The surface this binder covers is mostly helical. A greasy patch built around a tryptophan lies beside a stretch rich in arginine, with small and polar residues between them. It belongs to an Hpt domain-containing protein from Mesorhizobium; such domains typically relay phosphate groups in bacterial signalling. The binder is a nanobody, a single antibody domain that makes contact through three loops (CDR1, CDR2 and CDR3) and part of its framework.

Every complex and every change in binding described here is computed from modelled structures, so take each as a prediction, not a measurement.

Target: MISDPWNQIRKRFVERCRGDLHRLRESRSSGAYRDSAETLSVLVAIAHSLAGAGGTLGFPEISSRAVELESLLIEGKIDDRTSAALDQLIQAVETVSDRSD
Starting nanobody, the first template: QVQLQESGGGLVEAGGSLRLSCLGSGLISSLKIVGWFRQAPGKEREFVASIFWADGDLNYADSVKGRFTISRDNAKNTVYLQMSSLKPEDTAVYYCAGKYRRGKSVWGQGTQVTVSS

The two are predicted to dock like this:
Amino acid sequence: MISDPWNQIRKRFVERCRGDLHRLRESRSSGAYRDSAETLSVLVAIAHSLAGAGGTLGFPEISSRAVELESLLIEGKIDDRTSAALDQLIQAVETVSDRSD
Amino acid sequence: QVQLQESGGGLVEAGGSLRLSCLGSGLISSLKIVGWFRQAPGKEREFVASIFWADGDLNYADSVKGRFTISRDNAKNTVYLQMSSLKPEDTAVYYCAGKYRRGKSVWGQGTQVTVSS
Repeated sequence: MISDPWNQIRKRFVERCRGDLHRLRESRSSGAYRDSAETLSVLVAIAHSLAGAGGTLGFPEISSRAVELESLLIEGKIDDRTSAALDQLIQAVETVSDRSD
Repeated sequence: QVQLQESGGGLVEAGGSLRLSCLGSGLISSLKIVGWFRQAPGKEREFVASIFWADGDLNYADSVKGRFTISRDNAKNTVYLQMSSLKPEDTAVYYCAGKYRRGKSVWGQGTQVTVSS
């Protein structure tokens, strides 16, 4: 198993998830994305990045939850569905961030 | 399936520069991540640099940060590795590789870079 050259990138993704988790939790608790275009843009960027990298690097739950959140944010539907989608993404990212590989 | 072909390797003096190219035989943008890896004799293949296609996120190995730059040219269906301040320890076969959305990898054949002192 020492011969998977993609493991270094995967490990960097997990480290990024730990930082993203902090930012996702702050966004959820503050709710600032509901009334700040700048804060909304940051959340969209996080979701977009997790959606792409998650699927590619073998984290499909992160990818699917991130796609759902990103879609809602881009449509401008800032309501209970958005909050639920954010909660689901947080949970998926928590699961990966708590693993020690 | 995309096929990847590296070019631009060769012999260069320490402190010199080279630019490696990775040309796709199909749309390289169908790969969600493209990266450069290298393998020196007797060593494991190691990560050098990568770019995620969708958001342009860049990653570099610590050993090359500040000296190497990965970039892309969508119009030319090509990914580049600009190498500067080359050291003898950078001597290796350099591989271009990518992954599809579902994680399948494709690899080029490799191009030799030799840095003389």

Residues are numbered sequentially along each chain as shown, not by an antibody scheme. In the starting model, binder residues I33, A97, K99 and W107 pack on target W6, while F52 packs on target A53, T56 and L57. Binder D57 and D62 form salt bridges with target R16 and R12, and binder D55 hydrogen-bonds to target S49.

### F52D and A54V

What happens when F52, a CDR2 ring packed on target A53, T56 and L57, becomes an acid, while its neighbour A54, which only grazes target H48, becomes valine?

Predicted affinity holds about level, so the template stays unchanged. D52 makes no steady contact and V54 still only grazes H48, but binder I33 now also packs on target L57. That gain may help offset the lost ring contact, though the model can't confirm it.

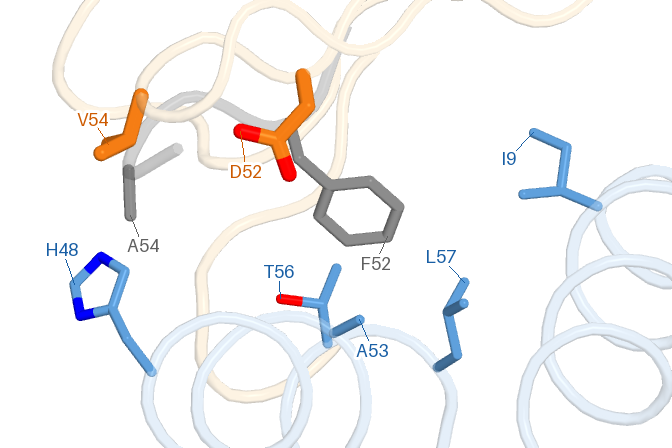
F52D and A54V, with old side chains in gray, new ones in orange and target residues I9, H48, A53, T56 and L57 in blue. In every panel, a dashed line is a polar contact in that particular model; some don't hold up in repeat predictions, and the text doesn't count them.

### I33R and Y100F

I33, in CDR1, packs on target W6, I9 and T56. Y100, in CDR3, lightly touches T56. Can the first become arginine and the second lose its hydroxyl?

This mutant is predicted to weaken binding severely, and the template is kept. The model doesn't settle on a reliable placement, so there are no new contacts to read. A likely reason is that I33R puts a charge where a greasy side chain met W6 and I9, but the share due to Y100F is unknown.

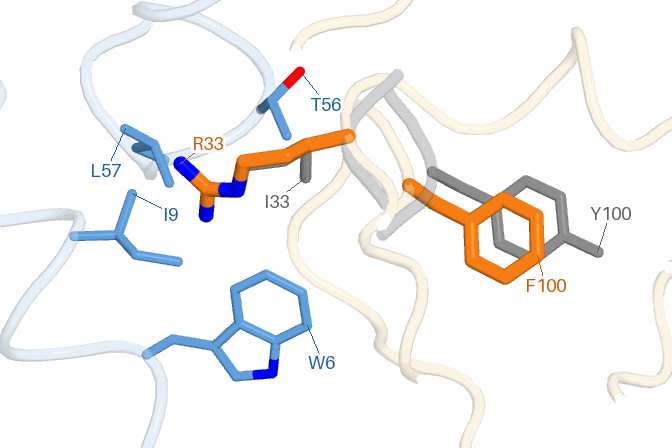
I33R and Y100F laid onto the earlier design's pose, near target W6, I9, T56 and L57.

### I33V, D55Y and D57Y

Here I33 is trimmed to valine, and two CDR2 acids become tyrosines: D55, hydrogen-bonded to target S49, and D57, salt-bridged to target R16. Can aromatic rings stand in for both acids?

Binding is predicted to diminish, and none of the three mutations is carried forward. Again the binder's placement is uncertain, so the new contacts are unknown. Removing two negative charges together beside a basic stretch of the target may be costly, but the mutant can't show which mutation matters.

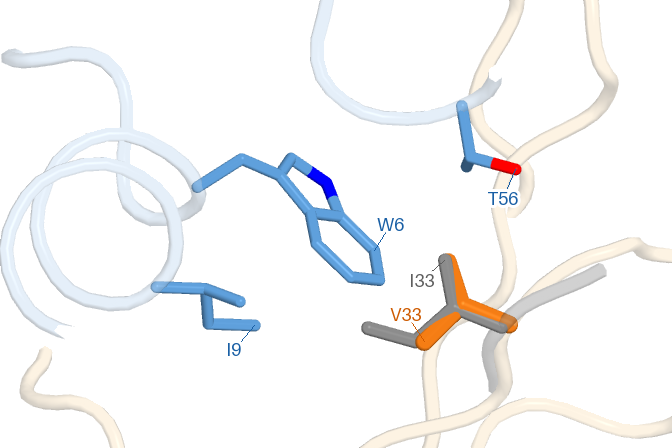
I33V beside target W6, I9 and T56.

### F52R and G103R

F52 faces the target again, this time changed to arginine. G103, a CDR3 residue that only brushes target T56, also becomes arginine. Does a positive charge at 52 fare like the negative one tried earlier?

It doesn't: predicted affinity decreases sharply, and the template stays as it was. No dependable pose emerges. The target's nearby arginines may repel added positive charge, which would fit with F52D having been tolerated, although G103R could contribute too.

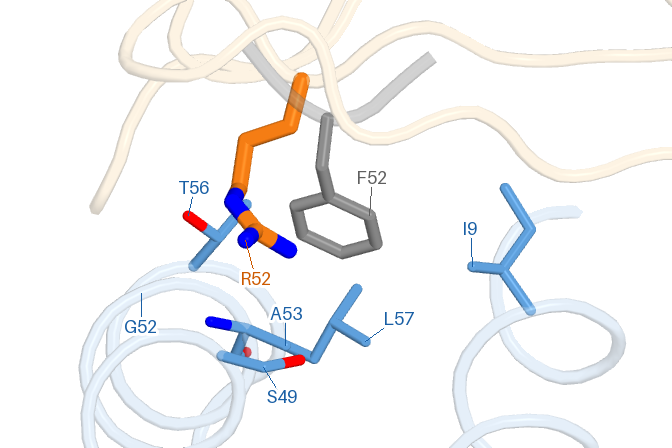
F52R near target I9, S49, G52, A53, T56 and L57.

### K32H and R102P

K32, in CDR1, packs on target T56, and R102, in CDR3, barely reaches target G55. What if they become histidine and proline?

The pair is predicted to boost binding, so H32 and P102 both enter the template. H32 keeps the packing on T56, while P102 now packs on T56 and G58. Elsewhere, binder I33 gains L57, F52 gains I9 and N59 gains R12. Compact, nonpolar proline probably suits this spot better than a long charged chain, but the two mutations aren't separated.

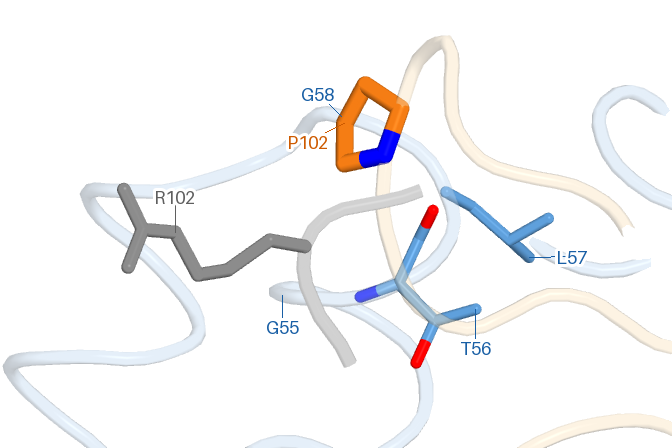
R102P, with the old binder laid onto the new pose, near target G55, T56, L57 and G58.

### I33P

In the new template, I33 packs on target W6, T56 and L57. Will proline, also nonpolar but rigid, do the same job?

Predicted affinity decreases, so isoleucine remains. P33 packs on W6, I9 and L57 but gives up T56. H32 trades its packing on T56 for a backbone hydrogen bond to it and packing on G52, and F52 reaches target F13. However, binder D55 loses its hydrogen bond to S49, which may be part of the cost.

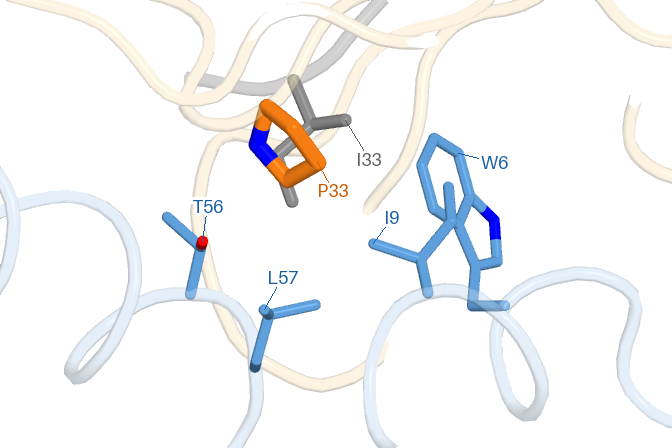
I33P near target W6, I9, T56 and L57.

### K99R and Y100H

K99, in CDR3, packs on target W6 and T56 but sits close to R10, which has the same charge. Y100 beside it lightly touches T56. Would arginine and histidine improve matters?

The mutant is predicted to weaken binding, and the template keeps K99 and Y100. R99 does gain a salt bridge with target D4 and still packs on W6 and T56, while H100 touches T56 as lightly as before. But binder A97 and S105 both lose their packing on W6, a loss that may outweigh the new salt bridge.

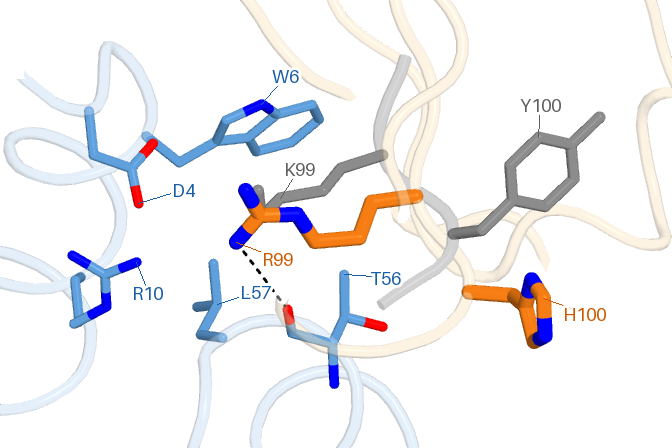
K99R and Y100H near target D4, W6, R10, T56 and L57.

### N59R and P102V

N59, in CDR2, packs on target R12, and P102 packs on T56 and G58. Can arginine replace the first and valine the second?

Predicted affinity falls heavily, and both mutations are dropped. The modelled complex loses its reliable arrangement, so no replacement contacts can be described. R59 would bring positive charge towards target R12, and repulsion is a plausible cause; what P102V adds remains unresolved.

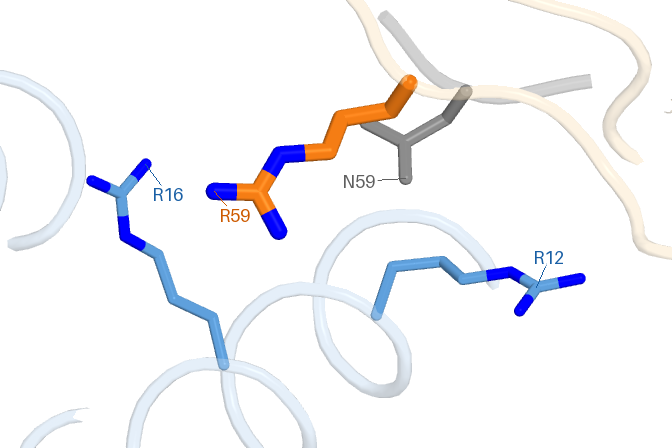
N59R near target R12 and R16.

### W53K and D57Y

W53, in CDR2, has no steady contact with the target. D57 has its salt bridge with target R16. D57Y returns, now without changes at 33 or 55. Is the salt bridge essential?

Apparently not: this mutant is predicted to strengthen binding, and K53 and Y57 join the template. K53 still touches nothing steadily, while Y57 packs on R16. An aromatic ring can pack well against arginine, which may make up for the lost charge pair. How much W53K contributes is unclear.

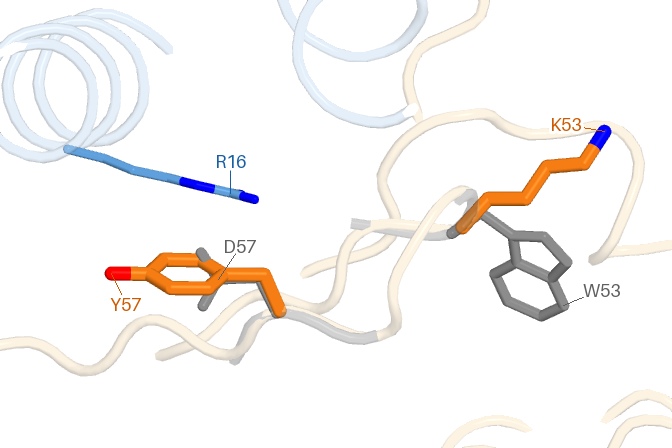
D57Y and W53K, with target R16.

### Y100F

Y100F appears alone this time. Y100 only grazes target T56, so does removing one hydroxyl matter?

By prediction it does, and binding is diminished; tyrosine stays in the template. F100 grazes T56 just as Y100 did, so the contacts don't explain the drop. All that can be said is that the polar hydroxyl seems worth keeping.

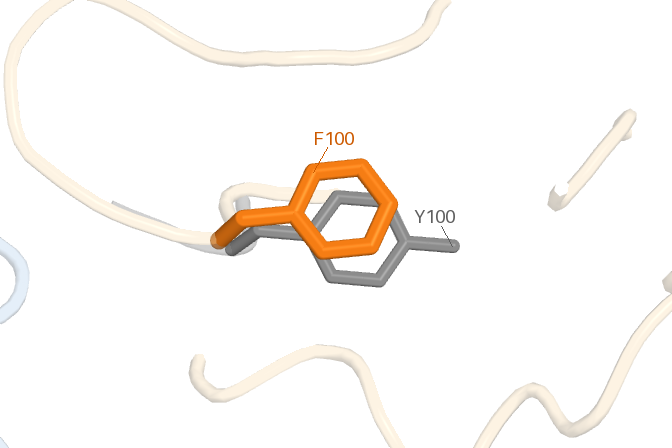
Y100F, with no target residue close enough to be drawn.

### D55N and A97G

In the current template, D55 forms a salt bridge with target R16 and also hydrogen-bonds to and packs on S49. A97, in CDR3, packs on W6. What is lost if the acid becomes its neutral look-alike and the alanine becomes glycine?

Predicted affinity decreases, and neither mutation is kept. N55 retains the hydrogen bond to S49 but not the salt bridge, as expected for a side chain without charge. G97 now merely skims W6. Either loss could contribute.

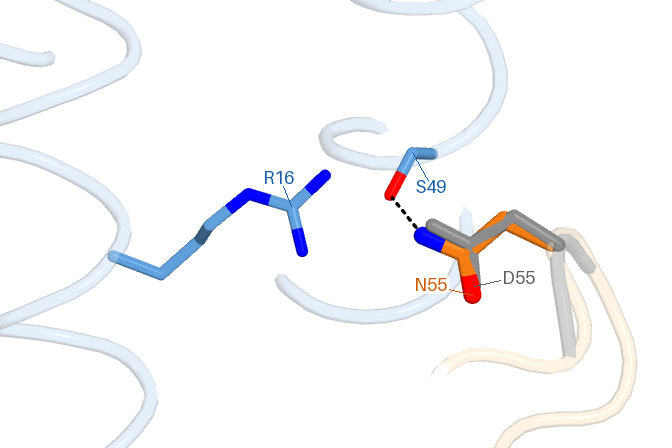
D55N near target R16 and S49.

### A97L and S105V

A97 and S105, both in CDR3, pack on target W6. If contact with a tryptophan is good, are larger greasy side chains better?

Not according to the model, where binding is predicted to weaken drastically. The template keeps both small residues. The mutant has no trustworthy pose, so any contacts of L97 and V105 are unknown. The added bulk may simply not fit beside W6, though the two mutations can't be told apart.

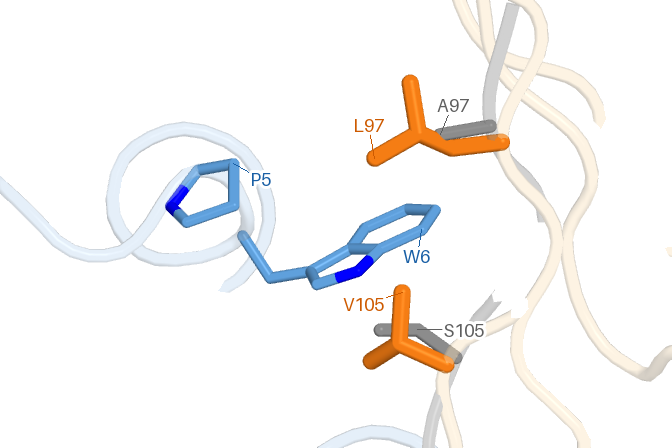
A97L and S105V near target P5 and W6.

### A54V

A54V was level alongside F52D. Now it stands alone, with F52 in place, and A54 barely reaches target H48 and S49. Does the slightly larger side chain help here?

It is predicted to boost binding, and V54 becomes part of the template. V54 packs on both H48 and S49, where alanine only brushed them. The extra nonpolar surface is the likely reason.

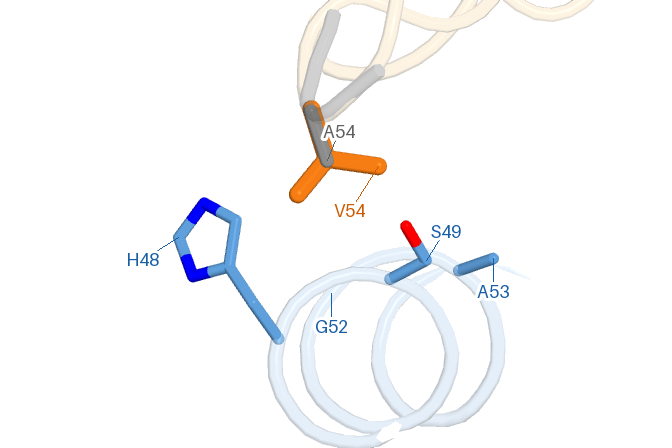
A54V near target H48, S49, G52 and A53.

### H32K, R101N and G103R

H32 packs on target T56, R101 in CDR3 only brushes T56, and G103 has no steady contact. What if position 32 returns to its original lysine, while 101 becomes asparagine and 103 arginine?

Predicted affinity increases, and the template takes all three. Yet the contacts hardly differ: K32 packs on T56, N101 brushes it and R103 touches nothing steadily. The interface doesn't explain the gain, and no single mutation can claim it.

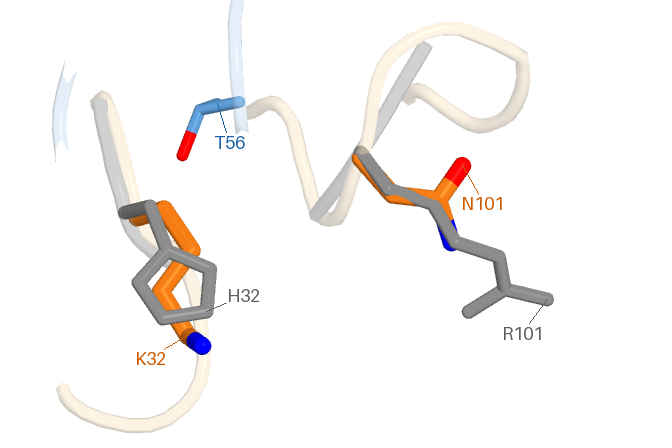
H32K and R101N near target T56.

### D55Q and N101S

D55 still pairs with target R16 and S49, and N101 lightly touches T56. Can a longer, neutral glutamine hold the acid's place while 101 becomes serine?

The mutant is predicted to weaken binding greatly, so D55 and N101 remain. Q55 makes no steady contact, and neighbouring V54 loses its packing on S49 and G52. S101 touches T56 as lightly as N101 did. The missing negative charge opposite R16 is the likeliest cause.

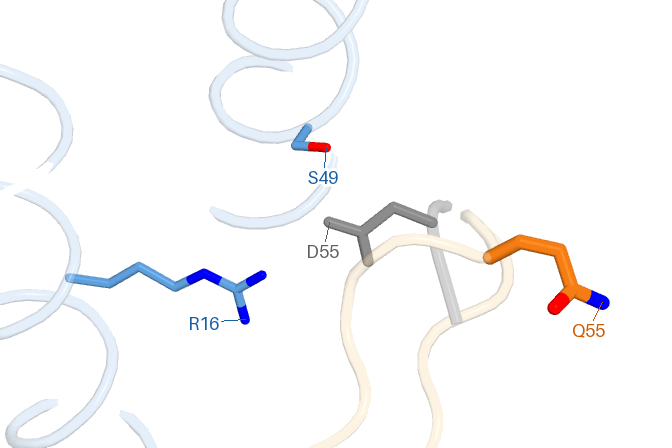
D55Q near target R16 and S49.

### D55M, P102G and S105A

D55 keeps the same partners, P102 packs on target G55, T56 and G58, and S105 packs on W6. Could methionine, glycine and alanine serve instead?

Predicted affinity drops steeply, and the template is untouched. With no credible pose, the new contacts can't be read. Methionine can't form D55's salt bridge, and glycine offers less surface than proline; either might matter, and the mutant doesn't say which.

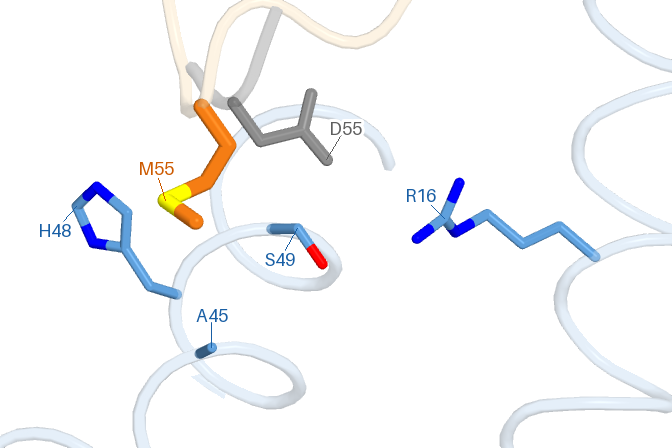
D55M near target R16, A45, H48 and S49.

### I33N, F52V and G98K

I33 packs on target W6, T56 and L57, F52 packs on I9, A53 and L57, and G98 in CDR3 skims W6. What if they become asparagine, valine and lysine?

Binding is predicted to diminish severely, and the template keeps all three original residues. The model gives no firm placement for the mutant. Polar N33 and smaller V52 probably offer this greasy patch less, while the effect of G98K can't be separated.

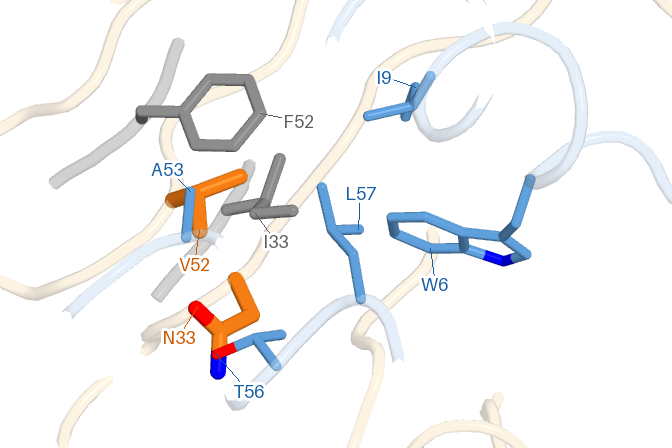
I33N and F52V near target W6, I9, A53, T56 and L57.

### The best design

The strongest predicted binder is the template that took in H32K, R101N and G103R. It differs from the start by W53K, A54V, D57Y, R101N, R102P and G103R, and its predicted affinity is far higher.

Best design: QVQLQESGGGLVEAGGSLRLSCLGSGLISSLKIVGWFRQAPGKEREFVASIFKVDGYLNYADSVKGRFTISRDNAKNTVYLQMSSLKPEDTAVYYCAGKYNPRKSVWGQGTQVTVSS

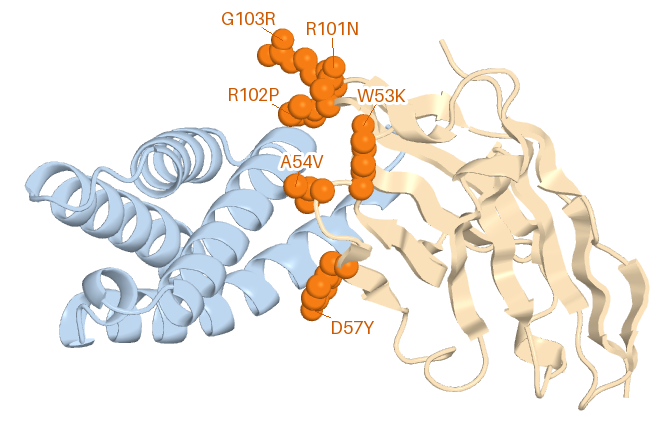
The whole complex, with the target in pale blue, the binder in pale orange and the side chains that differ from the start as orange spheres.

### What this target wants from a binder

The predictions favor a greasy centre. Isoleucine at 33 meets target W6, T56 and L57; proline alone is worse there, and valine, arginine and asparagine all sit in weaker mutants. Phenylalanine at 52 is a sound choice, although aspartate held level in the first template. Framework residues F37, F47 and W107 complete the greasy contacts, with F37 and W107 both on W6.

Around W6, small residues at 97 and 105 look safest, since both larger and smaller replacements appear only in weaker mutants. Proline at 102 and valine at 54 add modest nonpolar contact, with valine's benefit seen on its own.

Towards the arginines, keep an acid at 55: asparagine, glutamine, methionine and tyrosine all coincide with losses, though never alone. D62 also pairs with R12. Tyrosine at 57 can pack on R16 while D55 supplies the charge. Keep tyrosine at 100, even though its contacts don't show why.

Avoid placing new positive charge at 33, 52 or 59, where every such mutant is predicted to fall far behind. Positive charge at 53 and 103, away from steady contact, appears in improved mutants, but its own effect is untested.